User: What surface does this 80-residue minibinder cover on CowN, the N(2)-fixation sustaining protein of Cereibacter sphaeroides?

Target: MNDQTPDRYVTFLGLDCDAKADRLMDMLAVRIQEDDSRWVGYFRQKLAEKERMATDNLHFVGSQINSLYSYFEELEDADALDLLWHLEHNCC

Starting binder: PDYDQMEMAVLGVVGDDGPAAEEVYRIFRYAVENASEEEAERILRGALEALFGPEDRAFIERALRRLMRLYRWFKRQLAA

Predicted starting complex, target first:
Amino acid sequence: MNDQTPDRYVTFLGLDCDAKADRLMDMLAVRIQEDDSRWVGYFRQKLAEKERMATDNLHFVGSQINSLYSYFEELEDADALDLLWHLEHNCC
Amino acid sequence: PDYDQMEMAVLGVVGDDGPAAEEVYRIFRYAVENASEEEAERILRGALEALFGPEDRAFIERALRRLMRLYRWFKRQLAA
């Protein structure tokens, strides 16, 4: 029916950040499935560590921000790069 | 610092995983650990020019810009 009135300052920022991180991780998963470069082994190792430590997606994006940038820059994936920029500057 | 991420990110900037790219990574790591921002820029520009040739100015400037972004990020991690 109606959207909840958001907490005007906190709830919006928190919800946007987690959702954006989730979306970036989906984009990463798709790309590494298509890839056969050394990036595949790198990200599979980092994702296994993430699973073992039970860290969330936003933490992973922040901790891996530079590898994610370099990867998506190499792929020339403008949508992922735009999303990364917003995550870096607004969330991480 | 996550040196695995540092290496992968630097190799990604230069678009190569051969000896020249590995040397850029070694010089980059030295700069993060030991150099001010002004010194790091001089060192990294010199390395890029020496290892990849100075003539492709677009490549040198793009790579340097990206390396300096990485430098600032990793330098900040060391300070934290």

Model: It covers a helical surface with aromatic W39 and Y42, basic R38 and K46, a mostly polar stretch from S63 to S70, and acidic E73 and E74. The binder meets it mainly through helices 1 and 4. All structures and effects on binding here are computed, with no experimental test. Each trial is compared with the template, the best design up to that point.

User: What happens with the binder swaps D4W, G12S and D17E?

Model: They give a predicted loss. W4 lies against target G41, Y42 and Q45, and S12 hydrogen-bonds to target E74, where the old residues made only glancing contact. E17 still just grazes target R38. However, binder D16 comes near the like-charged target E74, and binder D2 and Q5 lose hydrogen bonds, which may offset the new contacts.

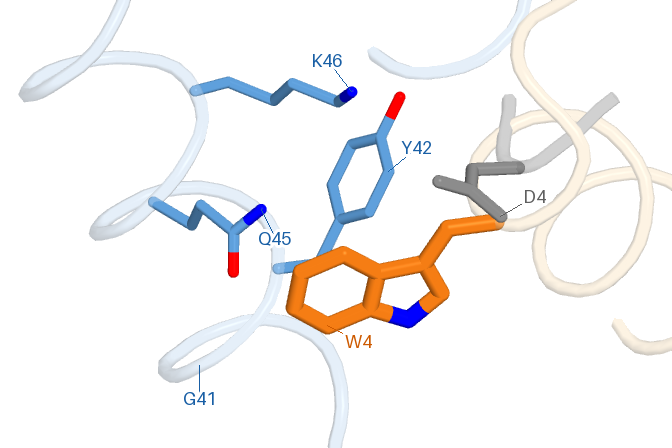
D4W beside target G41, Y42, Q45 and K46, with the old side chain gray, the new one orange and target residues blue. The close-ups each come from a single predicted structure, whose polar contacts are dashed; a bond that most other predictions lack is treated as absent in the text.

User: What about M8D with G12Y?

Model: A large loss is predicted. Binder M8 had rested against target R38, W39 and Y42, and now the binder cannot be placed reliably. A carboxylate may suit that aromatic patch poorly, or tyrosine may crowd the space glycine left open.

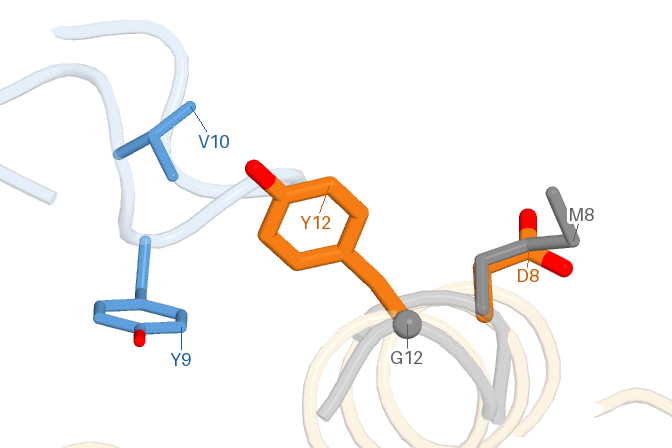
G12Y and M8D, with the old binder laid onto the new pose and target Y9 and V10 drawn.

User: And R66N with W73H?

Model: This pair is expected to hurt. N66 on the binder loses arginine's salt bridge to target E73. H73 hydrogen-bonds to target N66 but gives up tryptophan's contact with target I65. Either the missing charge or the smaller ring could matter.

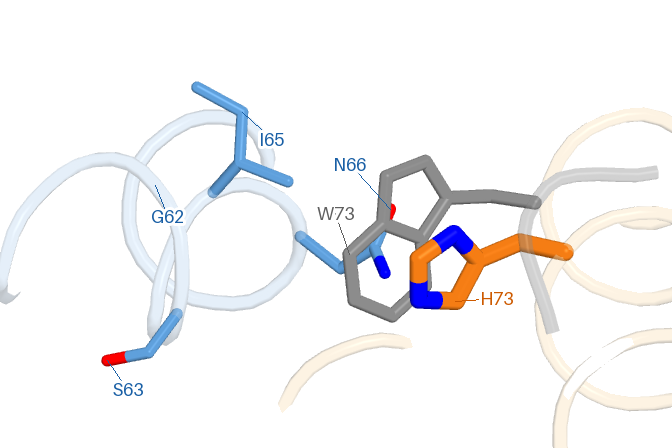
W73H near target G62, S63, I65 and N66.

User: How do D4W and A9I fare?

Model: They bring a predicted gain and become part of the template. W4 covers target G41, Y42 and Q45, where aspartate hardly engaged. I9 keeps alanine's contact with target N66 and also sits against S67 and S70. Both plausibly fill out a loose interface with nonpolar surface, though their shares cannot be separated.

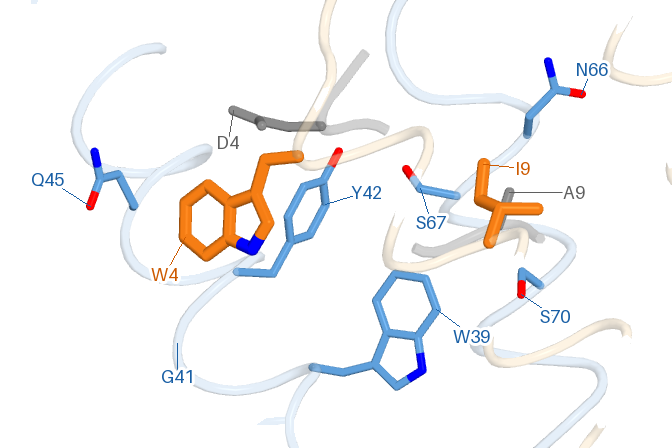
A9I and D4W among target G41, Y42, Q45, N66, S67 and S70.

User: What do L11E and D17E do?

Model: Predicted binding is about unchanged, so the template stays. E11 gives up most of leucine's contact with target R38, and position 17 has no lasting partner before or after. Binder D16 picks up a salt bridge to that arginine, perhaps compensating.

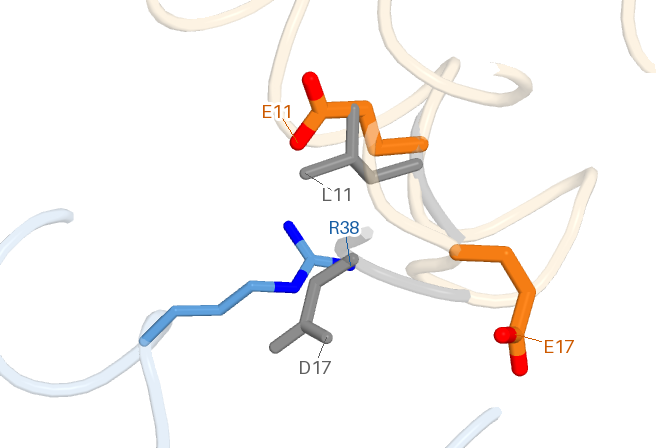
L11E and D17E with target R38.

User: What about W4D, Q5E and I9A?

Model: The result is a predicted loss. Positions 4 and 9 revert to smaller residues, loosening contact with target G41, Y42, Q45 and S67. E5 stays in the interface but loses glutamine's hydrogen bonds to the side chains of target Y42, Q64 and S67. Any of these could contribute.

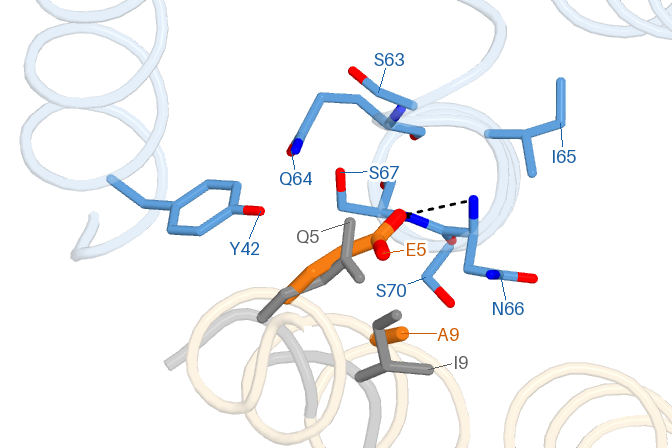
Q5E and I9A beside target Y42, Q64, N66, S67 and S70.

User: And D17E with Y30D?

Model: These are expected to help, and both are carried forward. Where D17 had no lasting contact, E17 lies along target R38 and forms a salt bridge, probably thanks to glutamate's extra methylene. Binder position 30, on helix 2, holds no contact in either form, but an indirect contribution is possible.

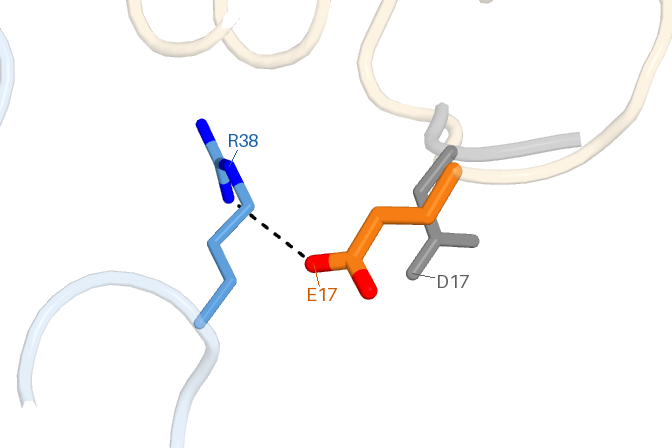
D17E with target R38.

User: What comes of W4H, Q5E and W73S?

Model: They are expected to hurt badly. H4 keeps target Y42 but lets go of G41 and Q45. E5 hydrogen-bonds to target S67 instead of Q64, and S73 replaces tryptophan's packing against target N66 with a hydrogen bond. Binder R66 also loses its salt bridge to target E73. Shrinking both tryptophans probably removes too much contact surface.

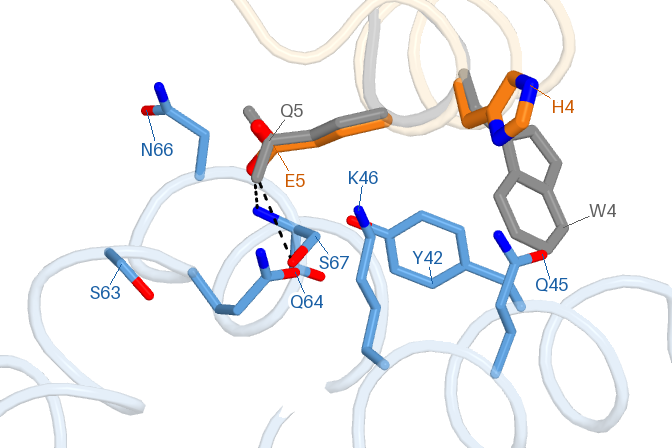
Q5E and W4H near target Y42, Q45, Q64 and S67.

User: How about L11E with W73S?

Model: A loss is predicted. E11 trades leucine's packing for a salt bridge with target R38, while S73 again offers target N66 a hydrogen bond in place of a broad ring. Since L11E was part of a neutral pair earlier, W73S is the likelier cause.

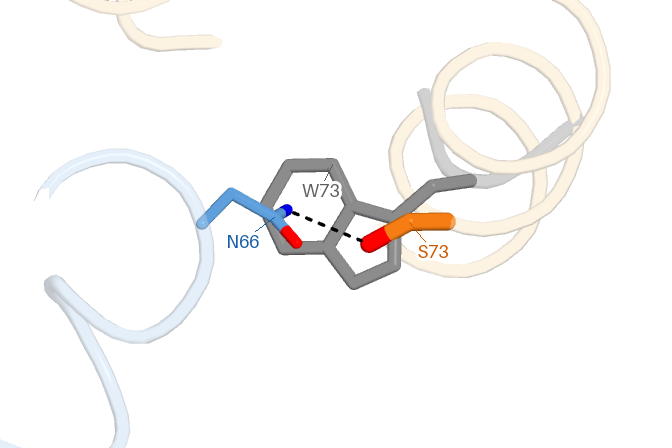
W73S beside target N66.

User: And W4E with W73S?

Model: This trial shows a large predicted loss. E4 keeps target Y42, hydrogen-bonds to Q45 and forms a salt bridge with K46, but leaves G41. Binder Q5 slips off target Y42, and S73 behaves as before. The new polar links seem a poor substitute for the large aromatic faces.

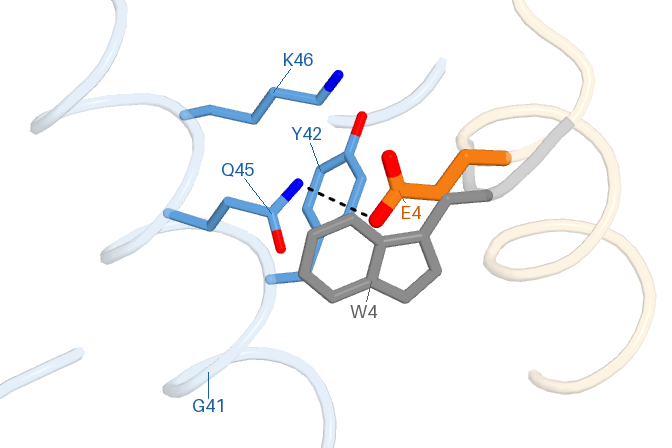
W4E with target G41, Y42, Q45 and K46.

User: What do L11E, G12S and K75R give?

Model: They give a predicted gain, and all three enter the template. E11 forms a salt bridge to target R38, where leucine only leaned. S12 supplies a small hydroxyl that hydrogen-bonds to target E74, which glycine merely grazed. Binder position 75 has no lasting contact either way. The polar pairings are a plausible reason, though similar ones appeared in losing trials, so context seems to matter.

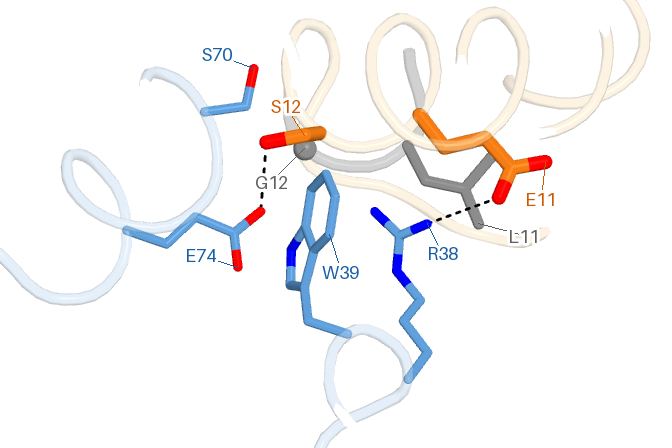
G12S and L11E near target R38, W39, S70 and E74.

User: What about E11D and E17W?

Model: No real change is expected, and neither is kept. The shorter D11 preserves the salt bridge to target R38, while W17 lies against that arginine without glutamate's charge pairing. Binder R69 gains contacts with target N66, Y69 and E88, which may balance the exchange.

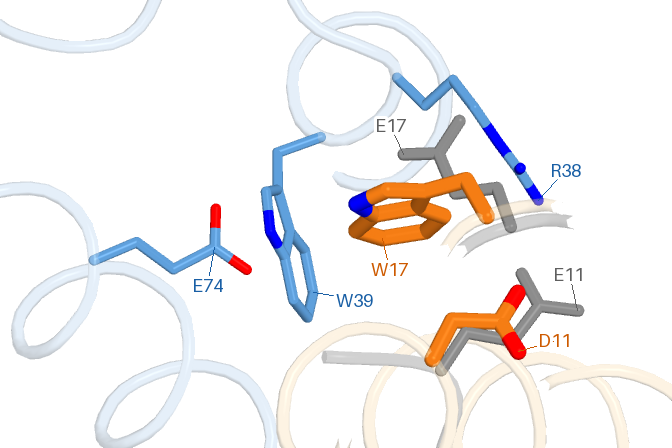
E17W and E11D with target R38, W39 and E74.

User: How do Q5L and W73L fare?

Model: The predicted loss is large, and no dependable bound arrangement emerges. Q5 had hydrogen-bonded to target Q64 and the backbone of S63, which a leucine side chain cannot do. W73 had covered target I65 and N66. Hydrophobicity alone appears insufficient at one or both positions.

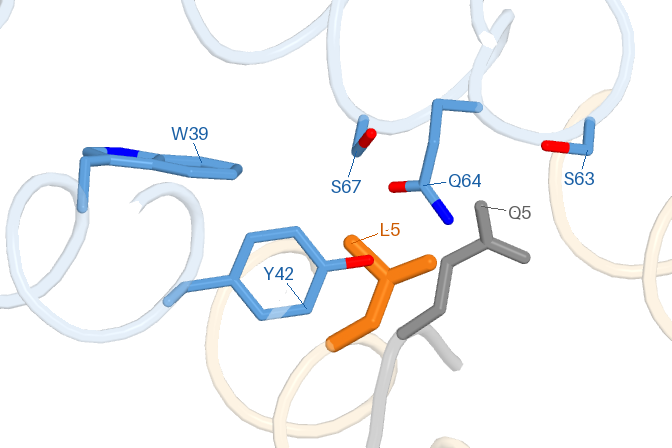
Q5L with target W39, Y42, S63, Q64 and S67.

User: And S12Y with W73H?

Model: They are expected to hurt considerably. Y12 lies against target S70 and E74 and hydrogen-bonds to E73, replacing serine's bond to E74. H73 keeps target N66 but loses I65. Binder Q5 also loses its hydrogen bonds and I9 leaves target S67, suggesting that the bulky tyrosine may shift helix 1.

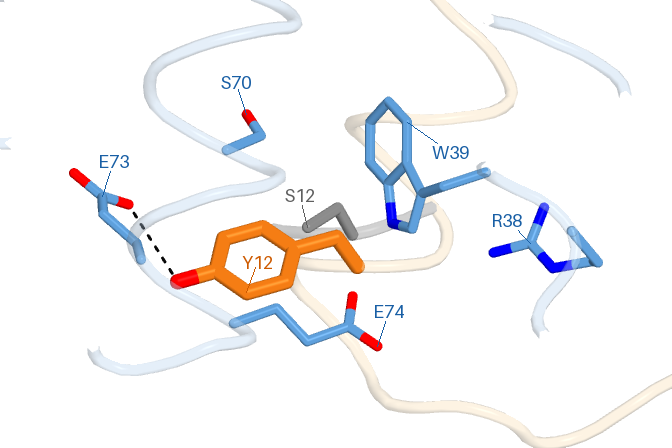
S12Y among target R38, W39, S70, E73 and E74.

User: What happens with D2Q, S12T and E17S?

Model: A large loss is predicted, with the binder's placement left uncertain. The swaps remove the charges that paired binder D2 with target K46 and binder E17 with target R38. Threonine also adds a branch where S12 met target E74. Lost attraction or crowding could be responsible, but there are no reliable new contacts to tell which.

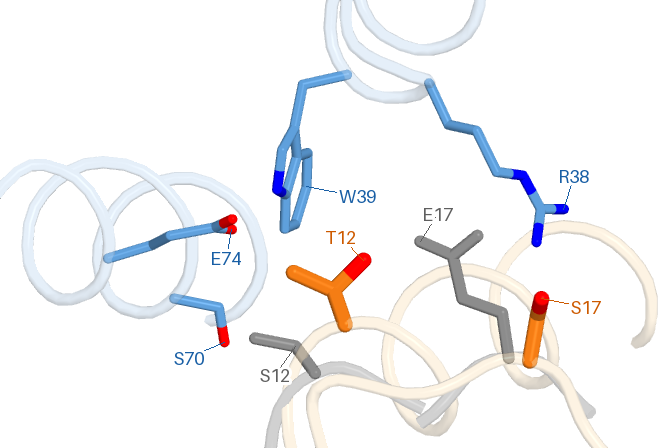
S12T and E17S with target R38, W39, S70 and E74.

User: What about Q5E with W73S?

Model: That combination is expected to hurt. E5 rests against target Y42 and S67 but lacks glutamine's bonds to S63 and Q64, plausibly because a carboxylate cannot donate hydrogen bonds as an amide does. S73 bonds to target N66 but gives up tryptophan's cover of I65 and N66.

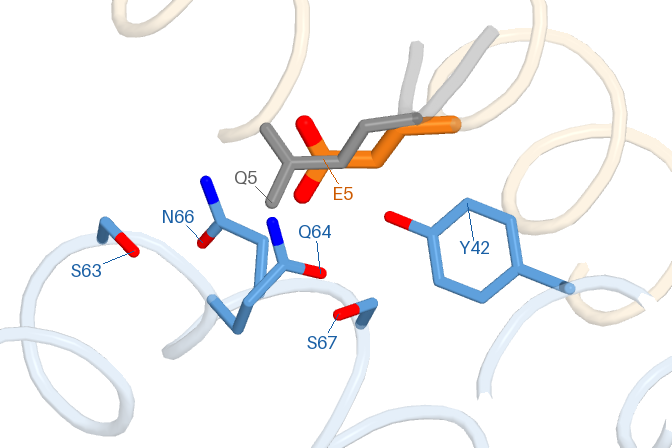
Q5E beside target Y42, S63, Q64, N66 and S67.

User: Which design ranks best overall?

Model: The one carrying D4W, A9I, L11E, G12S, D17E, Y30D and K75R. It shows a large predicted gain over the start, and its interface is modelled with confidence.

Best design: PDYWQMEMIVESVVGDEGPAAEEVYRIFRDAVENASEEEAERILRGALEALFGPEDRAFIERALRRLMRLYRWFRRQLAA

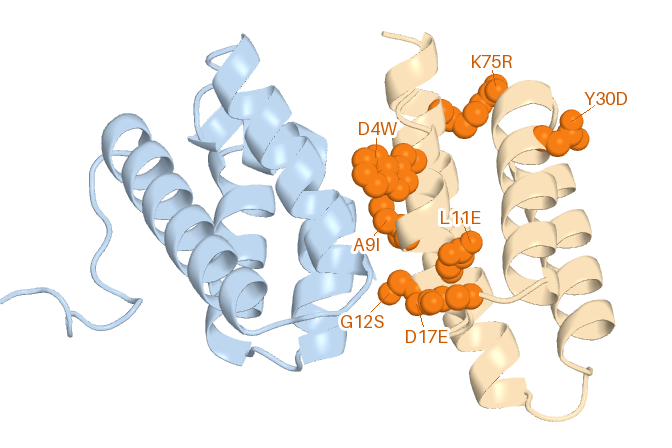
The whole complex, with the target pale blue, the binder pale orange and side chains that differ from the start as orange spheres.

User: So what does this target want from a binder?

Model: The swaps came in groups, so preferences at single positions are inferences. The predictions favor broad nonpolar contacts: binder W4 over target G41, Y42 and Q45, binder M8 against target R38, W39 and Y42, and binder I9, L70 and W73 around target N66. Among these they favor well-placed hydrogen-bond donors, with binder Q5 reaching target S63 and Q64, and the small binder S12 reaching target E74.

Complementary charges complete the interface: binder D2 for target K46, acids at binder positions 11 and 17 for target R38, and binder R66 for target E73. There is some latitude near that target arginine, as D11 with W17 holds level.

The predictions argue against shrinking either tryptophan for the sake of a polar bond, replacing the amide of Q5, putting a charge at position 8, going larger than serine at 12, or removing the acids at 2 and 17 together.